Researcher: An arginine stands beside an isoleucine on one of the target's helices, putting a positive charge right against a hydrophobic patch. The target is the Sporulation initiation factor Spo0A C-terminal domain-containing protein from the Terrabacteria group, possibly just one domain of it.

Its sequence is: MLGIKKRDTKQVFKAIAYQQGVSVSEVKERIQSTIDEMYYSDDPDVQAEFSSYFGKKRPTPEEYVYTMATKIKY

The starting minibinder, 84 residues long, is: SKEFYEKLLELRIKLANEDISILGKVSIMSGFTLVQSDFLKKAKKVDSEEEIKKIAEKKVKKLEKIWDRDVEIQKKIKEEEENQ

Predicted starting complex, target first:
Amino acid sequence: MLGIKKRDTKQVFKAIAYQQGVSVSEVKERIQSTIDEMYYSDDPDVQAEFSSYFGKKRPTPEEYVYTMATKIKY
Amino acid sequence: SKEFYEKLLELRIKLANEDISILGKVSIMSGFTLVQSDFLKKAKKVDSEEEIKKIAEKKVKKLEKIWDRDVEIQKKIKEEEENQ
Repeated sequence: MLGIKKRDTKQVFKAIAYQQGVSVSEVKERIQSTIDEMYYSDDPDVQAEFSSYFGKKRPTPEEYVYTMATKIKY
Repeated sequence: SKEFYEKLLELRIKLANEDISILGKVSIMSGFTLVQSDFLKKAKKVDSEEEIKKIAEKKVKKLEKIWDRDVEIQKKIKEEEENQ
């Protein structure tokens, strides 16, 4: 990782949780639920797009947001 | 709806190419993902294509609001860090 640590991503989630008046666990759960909608989707276009970034892996919330924020796709 | 996901894809690609810190990109993308979560939750509660479009339009505006405010904030933060 290019100078970013897991601790730094957790601090991002803490800030968002504070702003929204919810727990960090709830922020992570909402992001994980969104990931799971794509990961378990029956739509072949959704599956193809998701697997192009993560293969067969089920990413954590931290992995998902890092990847989607930094990877360029053509 | 396609409208929301097309805007989300557009902004995600723009974000990856933005000249801001990696932590700033992660913060903004986390915000986009929470909007997506809210869109999915609300869209599941309705069957009407017209109502789904209305929800999508609101969430597209939310994505744009996050972009317009937060990218500028992150550019300013990066500039201040480089000037020290």

How are its variants compared?

Modeller: Both the structures and the effects on binding are computed, not measured. The binder's second helix supplies most of the starting interface, with help from its first. Each variant is built on the best design so far and ranked against it.

Researcher: What does D38L, in the second helix, do?

Modeller: It ranks far worse. Binder Asp38 only grazes target Arg30, and the leucine variant cannot be placed reliably. Losing a negative charge near that arginine may matter, but so faint a contact does not establish the cause.

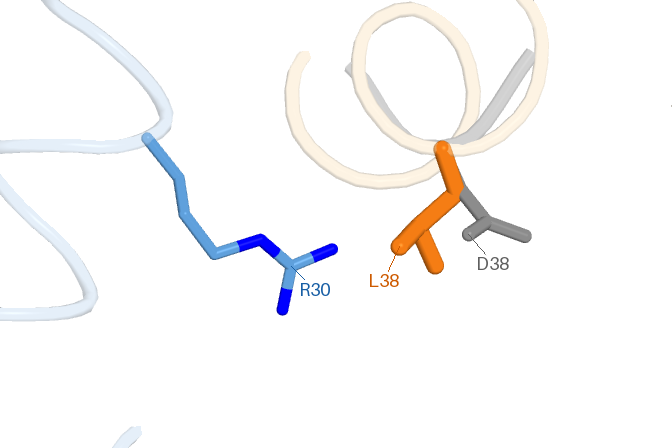
D38L overlaid on the earlier pose, with the old side chain gray, the new one orange and target Arg30 blue. Dashes in these pictures mark polar contacts in a single prediction; a bond that most other predictions lack is treated as absent in the text.

Researcher: What about L34K with L40H, on the same helix?

Modeller: The predicted effect is strongly negative. Binder Leu34 rests against target Arg30 and Ile31, and binder Leu40 against target Thr34 and Glu37. The variant has no dependable pose. Lysine beside an arginine and a hydrophobic residue seems a poor match, though this round cannot separate the changes.

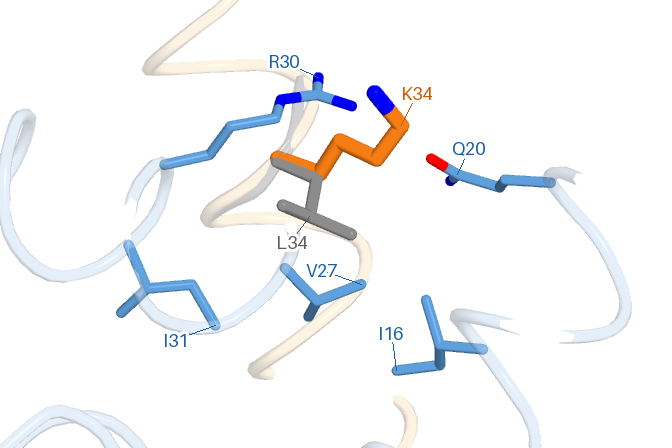
L34K overlaid on the earlier pose, near target Val27, Arg30 and Ile31.

Researcher: And K25A together with S37R?

Modeller: That pair ranks much lower. On the binder's second helix, Lys25 just brushes target Ala69, while Ser37 lightly meets target Arg30 and Thr34. A new arginine could crowd or repel Arg30, but without a trustworthy pose, either change could be responsible.

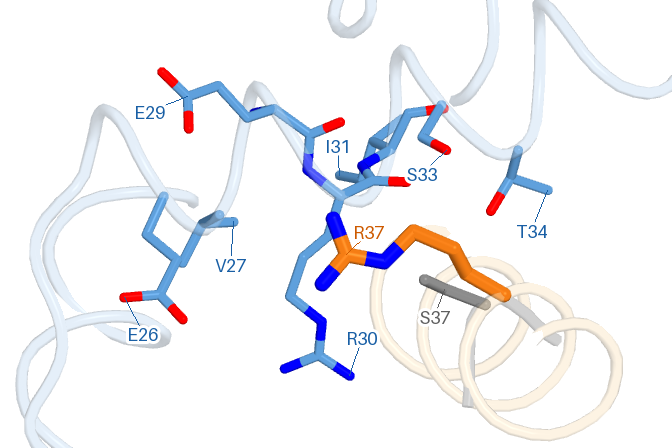
S37R overlaid on the earlier pose, near target Arg30, Ser33 and Thr34.

Researcher: How do L9E and I13V fare in the first helix?

Modeller: They rank about level and are not kept. Binder Leu9 hardly reaches target Glu49. Glu9 forms a salt bridge with target Lys71 but sits near the like charge of Glu49, so attraction and repulsion may cancel. Binder position 13 merely trades a faint contact with target Lys73 for one with Lys71.

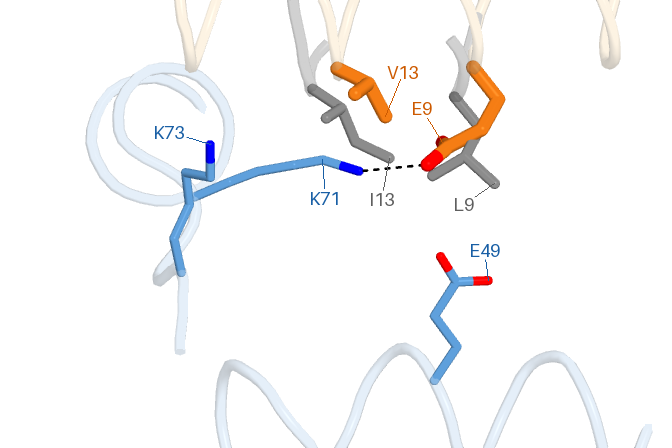
L9E and I13V with target Glu49, Lys71 and Lys73.

Researcher: What happens with T33H, in the second helix?

Modeller: It ranks far lower. Binder Thr33 nestles against target Ile31, Thr34 and Tyr64, and with histidine the complex becomes uncertain. A rigid, polar ring probably fits that largely hydrophobic spot badly.

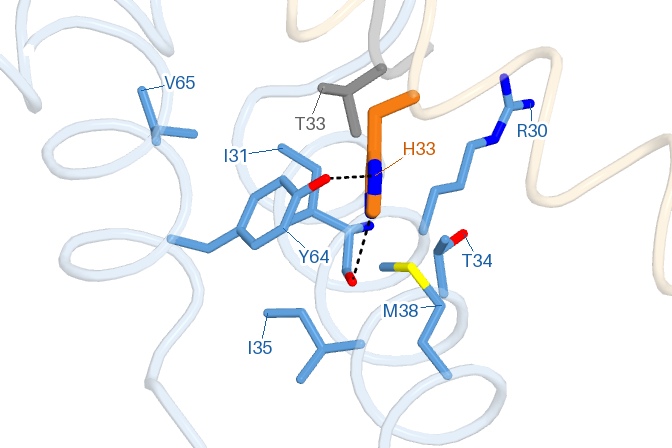
T33H with target Ile31, Thr34 and Tyr64.

Researcher: And G31K, nearby?

Modeller: This ranks far better and becomes the best design so far. Binder Gly31 has no consistent partner, whereas Lys31 lies against target Ile16 and hydrogen-bonds to Gln19. Lysine's hydrocarbon stem and polar tip appear to suit those neighbours. Replacing glycine may also steady the helix.

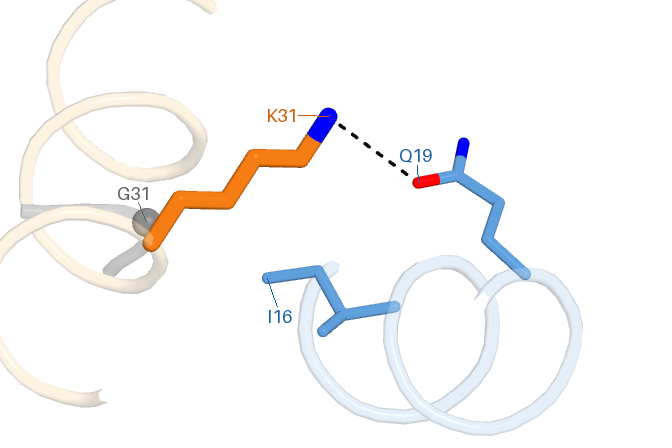
G31K with target Ile16 and Gln19.

Researcher: With Lys31 carried forward, what does S37F do?

Modeller: Its predicted effect is sharply negative. Binder Ser37 now sits against target Arg30, and the phenylalanine variant finds no convincing placement. Together with the earlier arginine variant, this suggests there is little room for a large side chain.

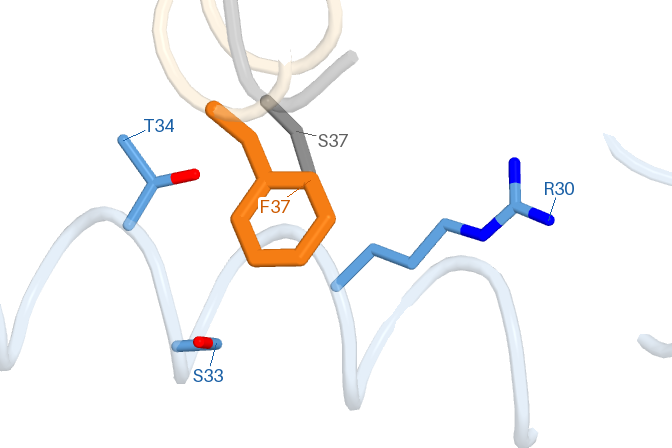
S37F with target Arg30, Ser33 and Thr34.

Researcher: How about L34A?

Modeller: It ranks much worse. Binder Leu34 covers target Val27, Arg30 and Ile31, with a backbone hydrogen bond to Arg30. The alanine variant cannot be positioned with confidence, presumably because a methyl group leaves too much of that patch unfilled.

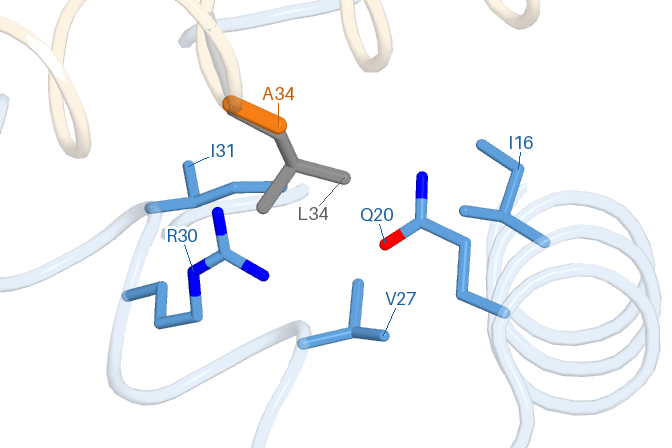
L34A overlaid on the earlier pose, near target Val27, Arg30 and Ile31.

Researcher: What comes of I22M, early in the second helix?

Modeller: The variant ranks lower. Binder Ile22 touches target Ile4 and Tyr66; Met22 keeps both and adds Thr70. The contacts do not explain the drop, although a branched, less flexible side chain might be easier to hold in place.

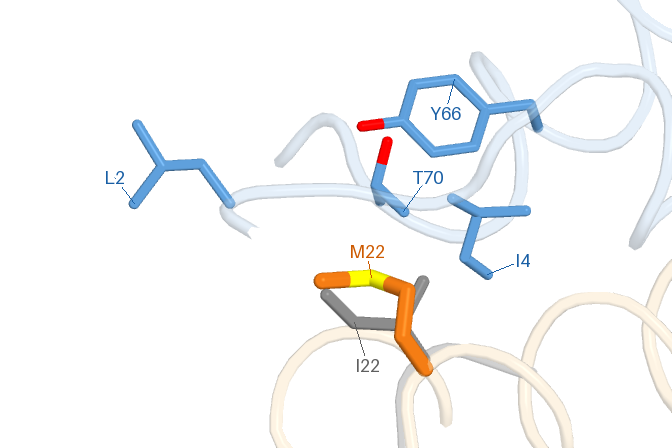
I22M with target Ile4, Tyr66 and Thr70.

Researcher: And L34Y combined with D38W?

Modeller: Together they rank far worse. Binder Tyr34 retains target Val27 and Arg30 and reaches Gln20, but loses Ile31 and the backbone hydrogen bond. Binder Trp38 leans on Arg30, which the aspartate only skimmed. The binder also shifts, parting its Val26 from target Val12 and its Thr33 from target Thr34. The combined bulk may be displacing the helix.

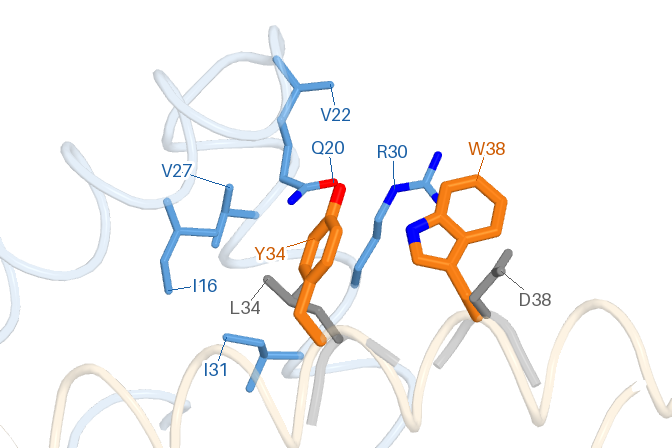
L34Y and D38W with target Gln20, Val27, Arg30 and Ile31.

Researcher: What about V26F with L34E, both in the second helix?

Modeller: The predicted effect is large and negative. Beforehand, binder Val26 contacts target Val12 and Tyr66, and binder Leu34 occupies the patch around target Ile31. No reliable arrangement emerges for the variant. Burying a charge in that patch could be costly, but the pair does not reveal what each change does alone.

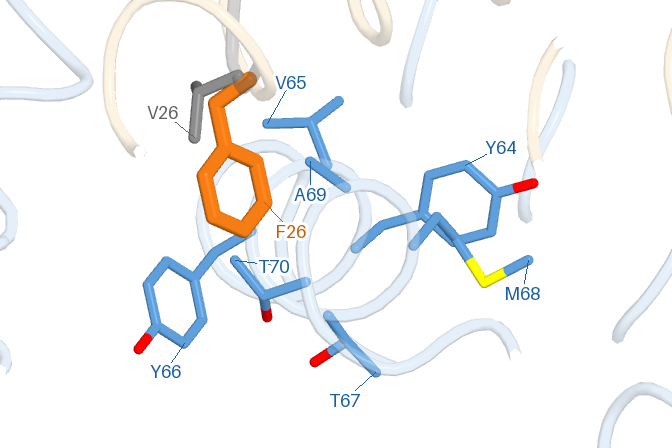
V26F overlaid on the earlier pose, near target Val65, Tyr66 and Ala69.

Researcher: How does the round with L9R and L34M go?

Modeller: It ranks higher, and both changes are carried forward. Binder Leu9 has no lasting contact, while Arg9 forms a salt bridge with target Glu49. Binder Met34 keeps leucine's contacts with target Val27 and Arg30 and exchanges Ile31 for Ile16. Complementary charge and flexible hydrophobic packing are both plausible contributors.

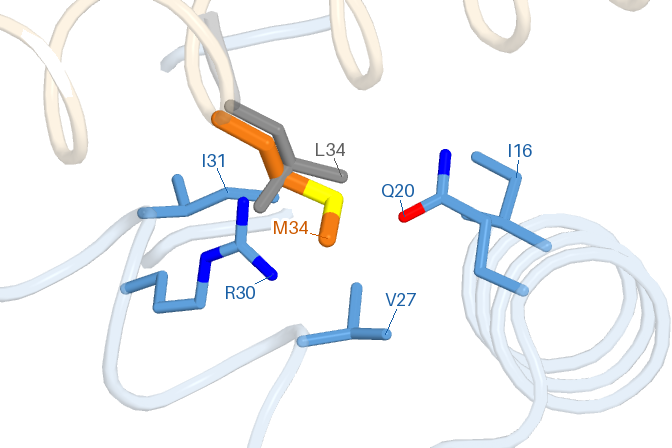
L34M with target Ile16, Val27, Arg30 and Ile31.

Researcher: What if M34L restores the leucine while Arg9 stays?

Modeller: The ranking is essentially unchanged, so Met34 remains. Binder Leu34 regains target Ile31 and gives up Ile16. Either hydrophobic side chain seems to serve, which argues against crediting methionine alone for the previous gain.

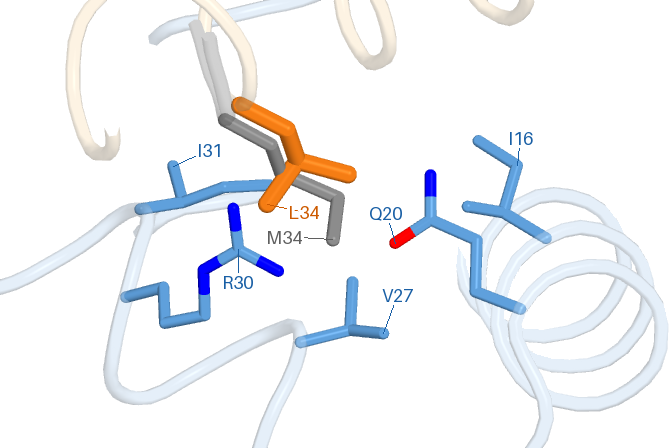
M34L with target Ile16, Val27, Arg30 and Ile31.

Researcher: And L40H by itself?

Modeller: The predicted effect is neutral, and the change is not kept. Binder His40 lies against target Glu37 just as leucine does. That tolerance points to L34K as the likelier problem in their earlier pairing, though the surrounding design now differs.

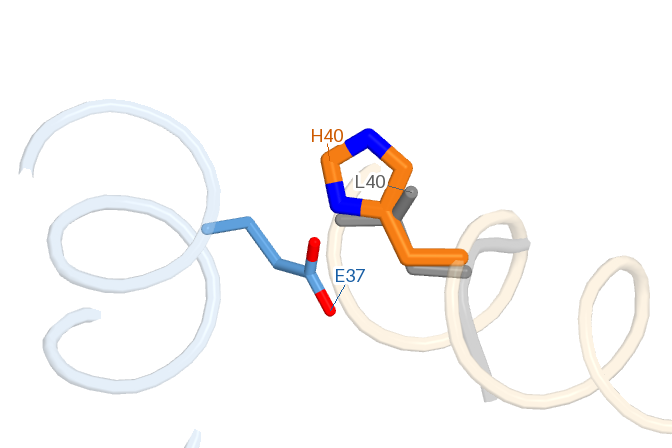
L40H with target Glu37.

Researcher: What does M34E do?

Modeller: It ranks far lower. Binder Glu34 makes a salt bridge with target Arg30 but loses methionine's packing against Ile16, Val27 and Arg30. Binder Lys31 also loses its hydrogen bond to target Gln19. A charge pair apparently cannot replace hydrophobic coverage here.

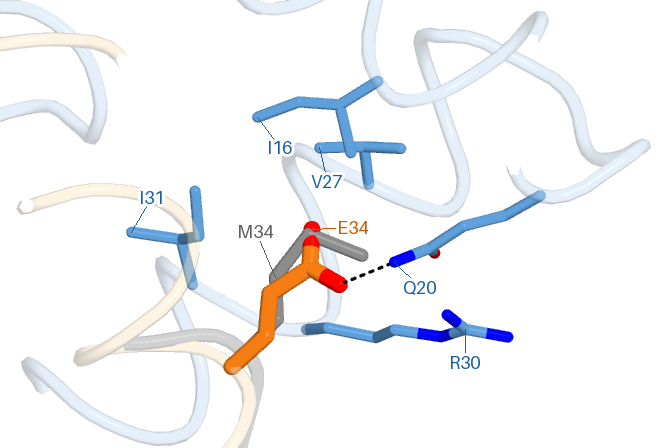
M34E with target Ile16, Val27 and Arg30.

Researcher: And V26F by itself?

Modeller: It ranks better, giving a new best design so far. In the preceding design, binder Val26 meets only target Tyr66. Phe26 extends to Ile4, Thr9, Val12, Phe13, Glu62 and Val65 as well, so the ring seems to fill a mostly hydrophobic pocket between target helices. The gain comes even though binder Lys31 loses its bond to target Gln19. It also suggests that L34E drove the earlier pair's fall.

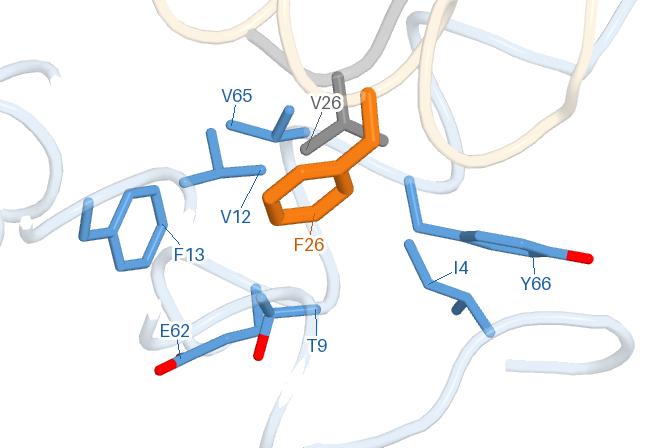
V26F with target Ile4, Val12, Phe13, Val65 and Tyr66.

Researcher: With Phe26 in place, how does L23E fare?

Modeller: It ranks about the same, and leucine stays. Binder Leu23, early in the second helix, contacts target Ile4 and Asp8. Glu23 keeps only Asp8, bringing like charges together. The contacts do not explain why this costs so little; perhaps water softens the repulsion.

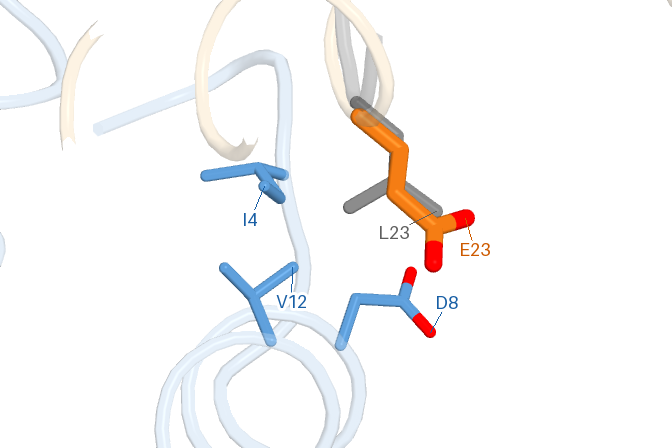
L23E with target Ile4, Asp8 and Val12.

Researcher: What about T33M?

Modeller: There is no clear predicted effect, so threonine is retained. Binder Met33 preserves the contacts with target Ile31 and Tyr64 and adds Thr34. Since a longer side chain fits, histidine's trouble probably lies in shape or polarity more than size.

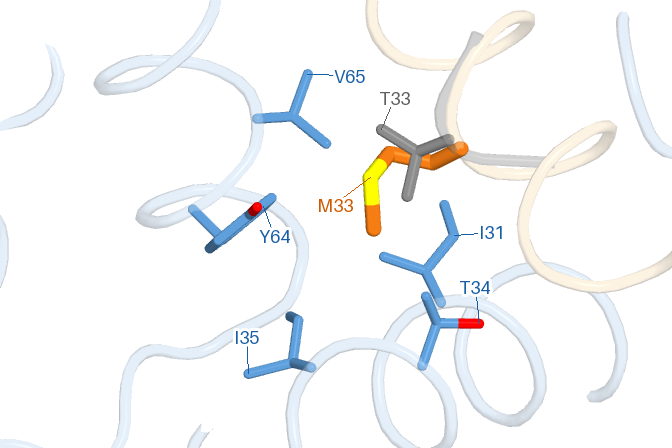
T33M with target Ile31, Thr34 and Tyr64.

Researcher: And R9L, back in the first helix?

Modeller: It ranks roughly level, and Arg9 stays. Binder Leu9 gives up the salt bridge to target Glu49 and finds no steady partner, while other contacts rearrange. The bridge appears dispensable in this design. Neither L9R nor L34M shows a clear cost when reversed alone, so the source of their joint gain is unresolved.

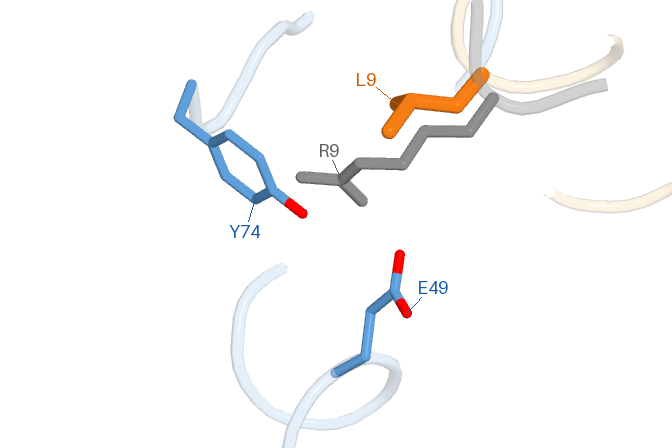
R9L with target Glu49 and Tyr74.

Researcher: Which design is best overall?

Modeller: The one carrying L9R, V26F, G31K and L34M. It ranks far better than the start, and its interface is confidently predicted.

Its sequence is: SKEFYEKLRELRIKLANEDISILGKFSIMSKFTMVQSDFLKKAKKVDSEEEIKKIAEKKVKKLEKIWDRDVEIQKKIKEEEENQ

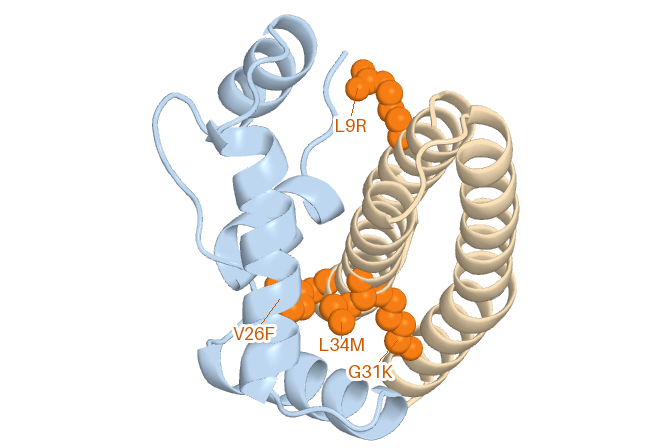
The whole final complex, with the target pale blue, the binder pale orange and side chains that differ from the start as orange spheres.

Researcher: What does this target want from a binder?

Modeller: The predictions favor a helix that covers its hydrophobic patches with well-fitted side chains. That means phenylalanine at binder position 26, in the pocket around target Phe13 and Tyr66, and lysine at binder position 31, lying against target Ile16. Binder position 34 does best with leucine or methionine over target Val27, Arg30 and Ile31.

Around that core, the favored binder has isoleucine at 22, threonine or methionine at 33, a small serine at 37 and aspartate at 38. Its positions 9, 23 and 40 tolerate the substitutions tried.

The predictions argue against alanine or glutamate at binder position 34, methionine at 22, histidine at 33, bulk at 37 and leucine at 38. Lysine and tyrosine at 34 are suspect too, though seen only in paired changes. Above all, they favor keeping the hydrophobic packing beside target Arg30 over trading it for a salt bridge.